An arginine flanked by two more arginines sits at the heart of this site, on a helix of a MIF4G domain-containing protein from Strongyloidea. The binder is an antibody Fv, with its heavy chain (HC) and light chain (LC) each numbered sequentially. All structures and outcomes here are computed, and none has been tested experimentally.

Target: MSCLQTNSSGIALSSCVLALLLNDYRNRLEVRRRSRLMFRNSVKALFEMYVTFLQIDSCVAKCLVKPMFQCLDVLVDNNPDSDDLVTMGVLMTDHGATLNNINSYLMDRLVVKMRSKICSDDEQMNGYIRRIFLHVLDLWAFGWNELTIPESLTMTYPTVEHKESPPPERKKHVVKKEFGSKESVV

Starting design: VH: QVQLQQSGAELMNPGASVKISCKSTGYTFKNLTIEWVKQRPGHGLEWMGEIELESSFTNHNEKFKGKAIFTADASSNTAYMELSSLTSEDSAVYYCARMVVLDTDADDYWGQGTLVTVSA VL: DVLMTQTPLSLPVSLGDQASISCRSSQTLEDDNDQTYLEWYLQKPGQSPKLLIYKASNRFSGVPDRVSGSGSGTDFTLKISRVEAEDLGVYYCFQLFQEPFTFGGGTKLEIK

Folding the sequences together gives this model.
Amino acid sequence: MSCLQTNSSGIALSSCVLALLLNDYRNRLEVRRRSRLMFRNSVKALFEMYVTFLQIDSCVAKCLVKPMFQCLDVLVDNNPDSDDLVTMGVLMTDHGATLNNINSYLMDRLVVKMRSKICSDDEQMNGYIRRIFLHVLDLWAFGWNELTIPESLTMTYPTVEHKESPPPERKKHVVKKEFGSKESVV
Amino acid sequence: QVQLQQSGAELMNPGASVKISCKSTGYTFKNLTIEWVKQRPGHGLEWMGEIELESSFTNHNEKFKGKAIFTADASSNTAYMELSSLTSEDSAVYYCARMVVLDTDADDYWGQGTLVTVSA
Amino acid sequence: DVLMTQTPLSLPVSLGDQASISCRSSQTLEDDNDQTYLEWYLQKPGQSPKLLIYKASNRFSGVPDRVSGSGSGTDFTLKISRVEAEDLGVYYCFQLFQEPFTFGGGTKLEIK
């Protein structure tokens, strides 16, 4: 809040939206208990506002950093459902490089929690979410650079909402095939 | 004005099951989580758990897992709680409620309560 | 589970008296952002509970000024500065910091 200011007509409207968004952040657990969808949408809006204000007023953008990290932590670590985990993974994919440059310590803590979720028997986890999380871990391990992914890893689960279609023909367990280039240990 | 209307009182035999309804009327309820609260005669209030109507996501008090099942029908704005294997300890008034309050809310909302009596 | 202990169990008063009800939690109800997840409810005879106080000290809409909440950490107090007939009933504290959410045992405010 201390970074909020208005000094143009666009900033005056953005200040009102920002104030509403920060109020939702302050009450994030109550918002989430009422509706997880509303919470997820408020987190997405928070990230969009950060990107917007980075272009307009970096002081305002800076005030959004702690909320962004705290909301990601809720999505991965506070009794998440599958949609929370998808949202978390997508936001980390889209914004991970930026977040890491801001605070690599907090980023590392989130990555540890994502790694723990991949290894868990949590019923909310599925193969689709594990692939998203593994992609984030690969990005994190290689400095958030776009990776060249073997074809066998990209063909199985490309954000599919209907049924999964494993490759119709596969030669599993051959030297370089379906087992990706992910780090040997995480 | 939002109202939570519960189904009527039930007299049940031991071992039976009962399903209590809680219908929301008034406004749109896309953003509604319904909580269930038990009150035995002469005892205090116990939070049993909650269900988000739109997603059917539930949180249970572990004490009532296996005893109570929460379901929802978002199209009719109705939450349900089913109690199974009824015993005399299940004789109580059961409330549904919207207890989660935000700064902009005018009120909390409680159903009128549903008395369940399990015969000895 | 978080244990919520209310005292007294029964509080007989005369109309116009001040009343004070205590609630203690077995662990802190404050988060890292100094938010306190403690509520007070009143249940009048034959009625459903109604919210009085949220976040330990904020009066909910329609609650008269004579009803106030205070406290932090593990120790909380509800005060009624001048008891009126409409204040009679059972008061419950309720924590919503850690699942399962739990009520205190209740305090019956009644006429001497």

Residues without a chain label belong to the target. That central arginine, Arg33, starts out salt-bridged to HC Glu35 and HC Glu50, with LC Phe101 against it. Nearby, Arg34 pairs with HC Asp105 and Glu30 with LC Lys55.

Step 1 changes HC leucine 32 to tyrosine, HC threonine 104 to aspartate and LC aspartate 31 to glutamate. Only the leucine reaches the target, grazing Arg34. The variant comes out ahead in the prediction and becomes the working design. The new residues add no direct contacts, but HC Asp107 gains a salt bridge to Arg34 and HC Arg98 no longer crowds it, so the benefit may be indirect.

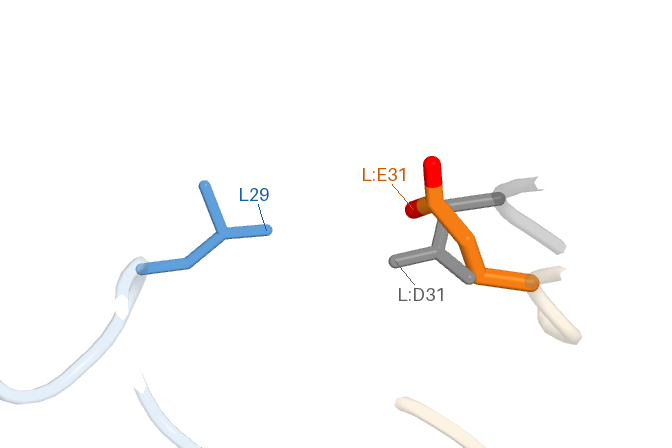
LC aspartate 31 to glutamate near Leu29, with the old side chain gray, the new one orange and target residues blue. Dashes in these pictures mark polar contacts in a single prediction; the discussion ignores those that don't recur across predictions.

Step 2 takes HC glutamate 52 to glutamine, HC glutamate 54 to aspartate and HC phenylalanine 57 to tyrosine. HC Glu52 lies against Ser35 and hydrogen-bonds to the Arg36 backbone, HC Glu54 is free, and HC Phe57 rests on Arg36 and Asp81. Binding is predicted to be much tighter, and all three are kept. HC Gln52 now bonds to the backbone of Arg32, Arg33 and Arg36, HC Asp54 to Ser35, and HC Tyr57 to Arg36. An amide can donate hydrogen bonds where a carboxylate only accepts, which plausibly suits the exposed backbone at this helix end.

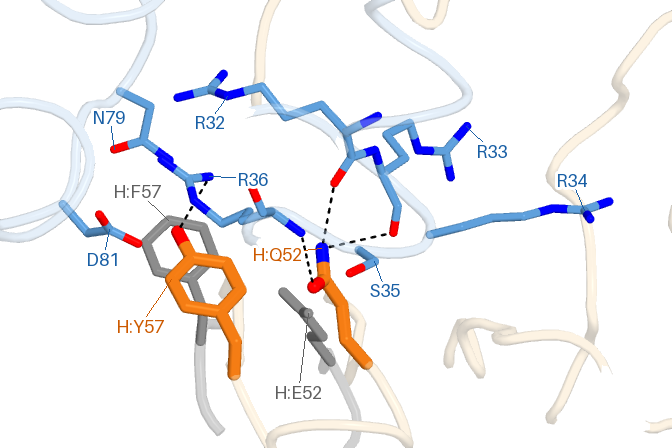
HC glutamate 52 to glutamine and phenylalanine 57 to tyrosine, with Arg32 through Arg36, Asn79 and Asp81.

In step 3, the substitutions are HC threonine 33 to aspartate, HC aspartate 54 to glycine and LC asparagine 33 to aspartate. The threonine bonds to the Arg33 backbone and HC Asp54 to Ser35; the asparagine has no regular partner. The set is computed to be strongly unfavorable, and the model cannot place the antibody reliably. Losing those hydrogen bonds is a possible cause.

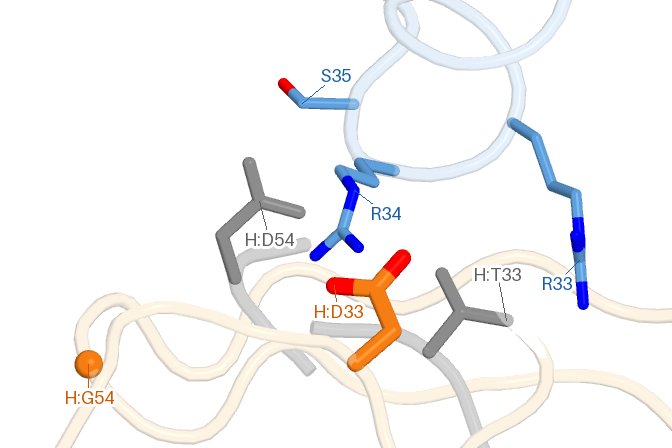
HC threonine 33 to aspartate and aspartate 54 to glycine, with Arg33, Arg34 and Ser35.

Step 4 combines HC lysine 30 to threonine, HC threonine 33 to serine and LC leucine 96 to tyrosine. The lysine has no lasting contact, the threonine bonds to the Arg33 backbone, and the leucine brushes Arg33. This is computed to be favorable and becomes the working design. LC Tyr96 lies against Glu30 and Arg33 and hydrogen-bonds to Glu30, while the new HC residues touch only lightly. The tyrosine's ring and hydroxyl may outweigh the loss of the HC Glu50 salt bridge.

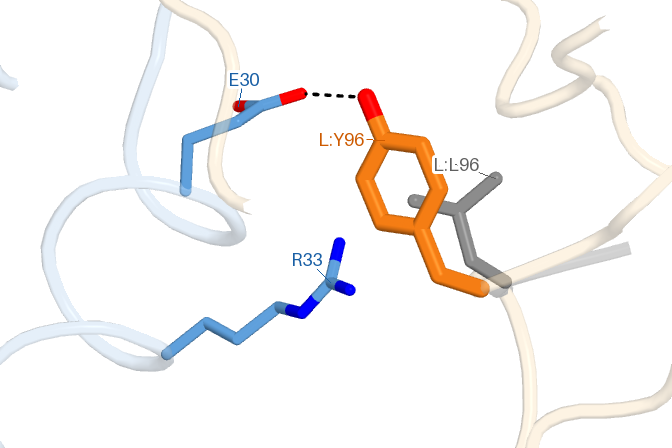
LC leucine 96 to tyrosine, with Glu30 and Arg33.

Step 5 tries HC serine 33 to threonine, HC glutamine 52 to glutamate and HC valine 100 to glutamate. The serine skims Arg33 and Arg34, the glutamine holds the target backbone, and the valine nestles against Glu30, Arg33 and Arg34. The prediction puts this far behind, with no dependable pose. The first two restore residues from earlier designs that did dock, so suspicion falls on placing an acid beside Glu30.

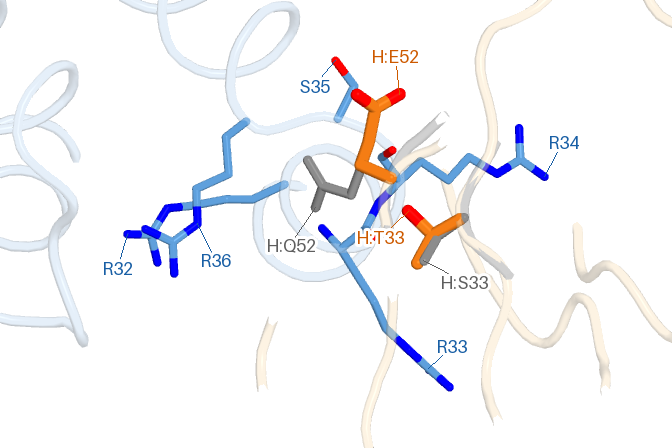
HC glutamine 52 to glutamate and serine 33 to threonine, overlaid on the earlier pose, with Arg32 through Arg36.

Step 6 changes HC serine 33 to glycine, LC tyrosine 37 to phenylalanine and LC tyrosine 96 to tryptophan. The serine's contacts are light, LC Tyr37 covers Leu29, and LC Tyr96 bonds to Glu30. The variant is predicted to bind much more weakly. Both new rings meet Leu29, but the Glu30 hydrogen bond disappears, the glycine touches nothing, and HC Asp105 releases Arg34. Ring packing apparently cannot replace those polar links.

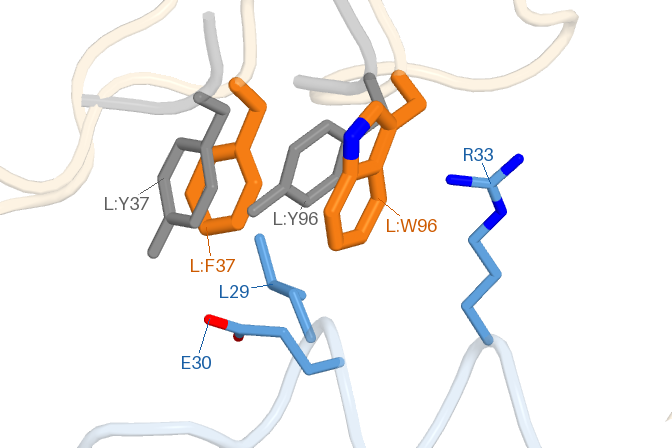
LC tyrosine 96 to tryptophan and tyrosine 37 to phenylalanine, with Leu29, Glu30 and Arg33.

For step 7, the substitutions are HC asparagine 31 to histidine, LC aspartate 32 to glycine and LC phenylalanine 94 to histidine. These lightly touch, respectively, Arg34, Ser35 and Met38; Lys66 and Gln70; and Arg33. The prediction is essentially level, and the working design stays. LC His94 gains a hydrogen bond to Arg33 while HC Val100 loses its backbone bond to Arg34, perhaps an even trade.

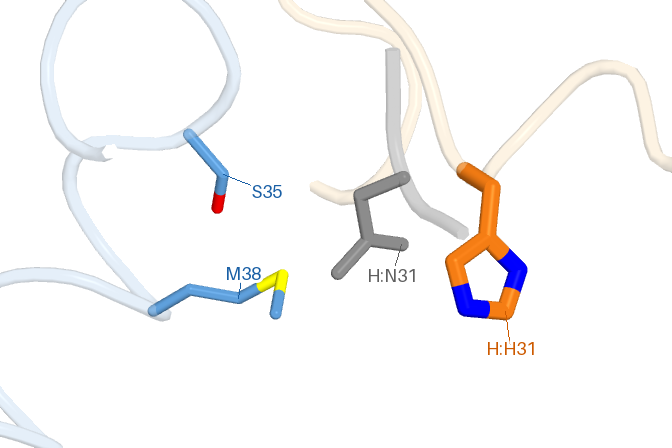
HC asparagine 31 to histidine, with Ser35 and Met38.

Step 8 takes HC aspartate 107 to tyrosine, LC aspartate 32 to valine and LC phenylalanine 97 to isoleucine. HC Asp107 pairs with Arg34, LC Asp32 grazes Lys66 and Gln70, and the phenylalanine grazes Leu29. The result is computed to be unfavorable. The valine stays peripheral and LC Ile97 makes a backbone bond to Asn78, but the tyrosine misses the target. The lost salt bridge is the likeliest cost.

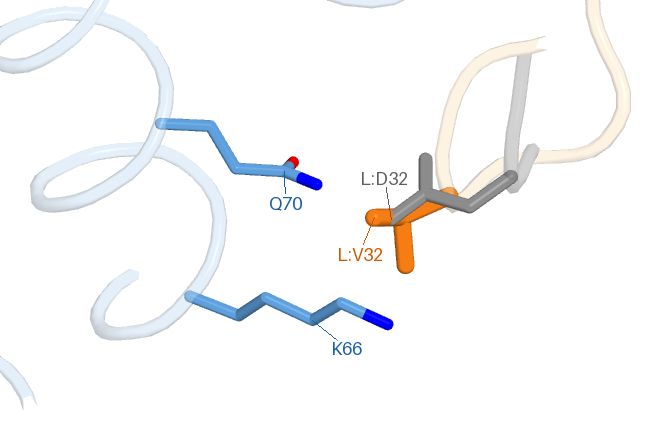
LC aspartate 32 to valine, with Lys66 and Gln70.

Step 9 brings HC tyrosine 32 to aspartate, HC glutamate 35 to methionine and HC aspartate 105 to tyrosine. HC Tyr32 skims Arg34, while the two acids form salt bridges to Arg33 and Arg34, respectively. Much weaker binding is predicted. HC Asp32 does pair with Arg34, but the methionine and new tyrosine find no partners, and HC Val100 slips off Glu30 and Arg33. A new acid seemingly cannot make up for those removed.

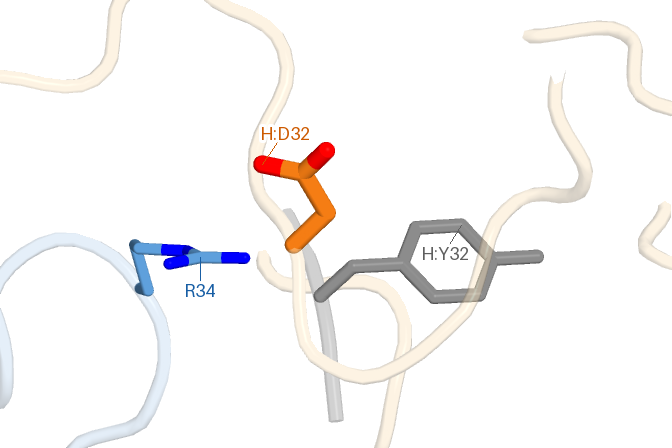
HC tyrosine 32 to aspartate, with Arg34.

Step 10 changes HC glutamate 35 to tyrosine, HC methionine 99 to tyrosine and LC tyrosine 37 to glutamate. The first two meet Arg33, by salt bridge and glancing contact, and LC Tyr37 covers Leu29. This comes out far behind in the prediction, without a trustworthy pose. Arg33 loses its acid and Leu29 is offered a charge in place of a ring; either could be responsible.

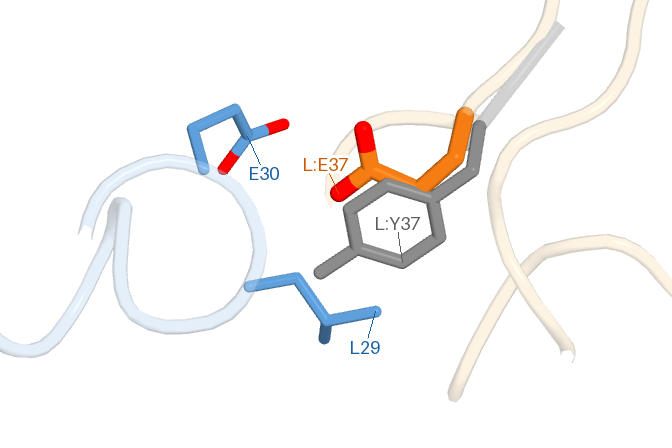
LC tyrosine 37 to glutamate, overlaid on the earlier pose, with Leu29 and Glu30.

Step 11 combines HC glutamine 52 to glutamate, HC methionine 99 to leucine and LC tyrosine 96 to tryptophan. The glutamine bonds to the target backbone, the methionine brushes Arg33, and the tyrosine bonds to Glu30. The set is computed to be very unfavorable. The pose shifts, leaving HC Glu52 only grazing Arg34 and Ser35, while the leucine still brushes Arg33. The tryptophan again packs without bonding to Glu30, so lost hydrogen bonds probably contribute.

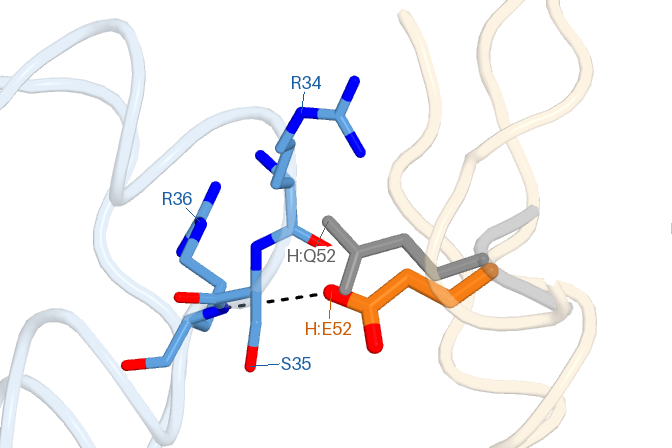
HC glutamine 52 to glutamate, with the old binder overlaid on the new pose, beside Arg34, Ser35 and Arg36.

In step 12, the substitutions are HC tyrosine 57 to tryptophan, HC aspartate 107 to tryptophan and LC phenylalanine 97 to tyrosine. HC Tyr57 bonds to Arg36 and leans on Asp81, the aspartate pairs with Arg34, and the phenylalanine grazes Leu29. The variant is predicted to bind more weakly. HC Trp57 moves its hydrogen bond to Asp81 and LC Tyr97 settles against Leu29, but HC Trp107 merely skims Arg34. As in step 8, the missing charge may be the cause.

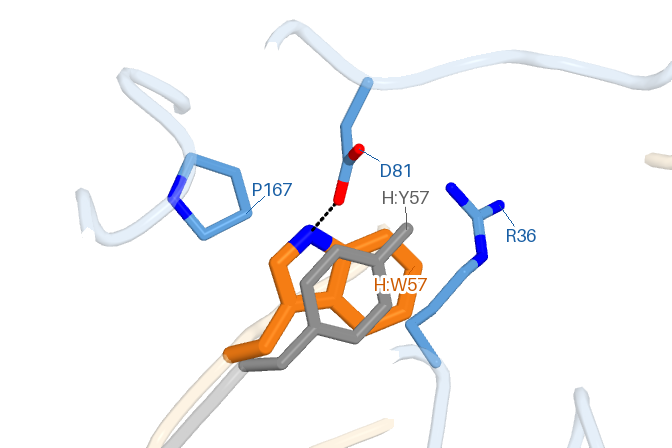
HC tyrosine 57 to tryptophan, with the old binder overlaid on the new pose, beside Arg36, Asp81 and Pro167.

Step 13 tries HC glutamine 52 to tryptophan, LC tyrosine 37 to glutamate and LC lysine 55 to tyrosine. These residues hold the helix-end backbone, Leu29 and Glu30, respectively. The prediction falls far behind and settles on no reliable arrangement. The indole may be too bulky for the glutamine's place, though all three substitutions remove an established partner.

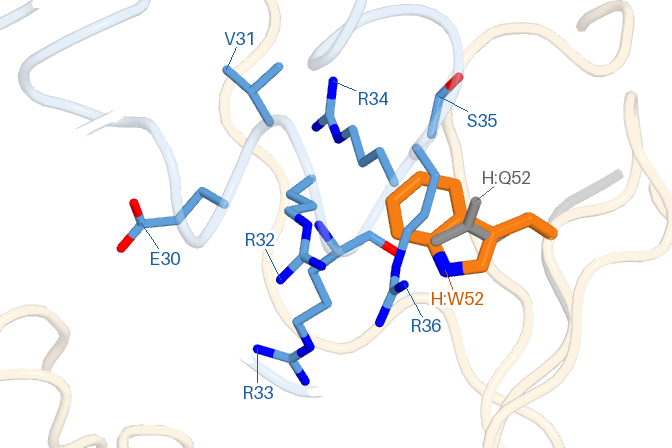
HC glutamine 52 to tryptophan, overlaid on the earlier pose, with Glu30 through Arg36.

Step 14 takes HC serine 33 to tyrosine, LC aspartate 32 to threonine and LC lysine 55 to isoleucine. The serine skims Arg33 and Arg34, the aspartate skims Lys66 and Gln70, and the lysine pairs with Glu30. This is computed to be strongly unfavorable, with the docking left uncertain. Crowding at HC position 33 or the lost salt bridge could explain it.

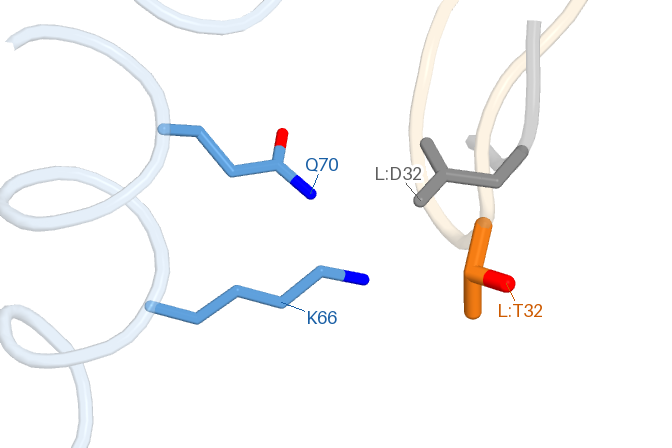
LC aspartate 32 to threonine, with Lys66 and Gln70.

The best design overall carries the substitutions of steps 1, 2 and 4. It comes out far ahead of the start in the prediction, with a confidently modelled interface.

Final design: VH: QVQLQQSGAELMNPGASVKISCKSTGYTFTNYSIEWVKQRPGHGLEWMGEIQLDSSYTNHNEKFKGKAIFTADASSNTAYMELSSLTSEDSAVYYCARMVVLDDDADDYWGQGTLVTVSA VL: DVLMTQTPLSLPVSLGDQASISCRSSQTLEEDNDQTYLEWYLQKPGQSPKLLIYKASNRFSGVPDRVSGSGSGTDFTLKISRVEAEDLGVYYCFQYFQEPFTFGGGTKLEIK

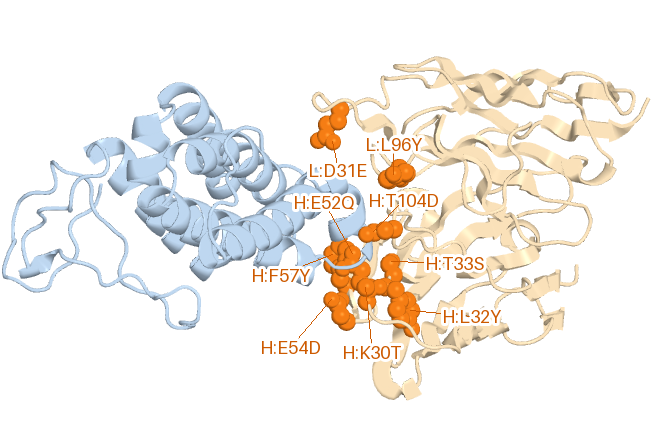
The whole final complex, with the target pale blue, the binder pale orange and side chains that differ from the start as orange spheres.

Since substitutions always came in groups, lessons about single positions remain inferences. The predictions favor acids facing the arginines: HC Glu35 for Arg33, and HC Asp105 and HC Asp107 for Arg34. At the helix end they favor hydrogen-bonding side chains, with HC Gln52 on the backbone, HC Asp54 on Ser35 and HC Tyr57 on Arg36. Glu30 is best met by the charge of LC Lys55 and the hydroxyl of LC Tyr96, while HC Val100, LC Tyr37 and LC Phe101 supply nonpolar surface against the helix. HC position 33 fares best as serine or threonine. The predictions disfavor trading these charged or hydrogen-bonding residues for bulkier or more hydrophobic ones, and putting acids against Leu29 or beside Glu30, even though the site as a whole is positively charged.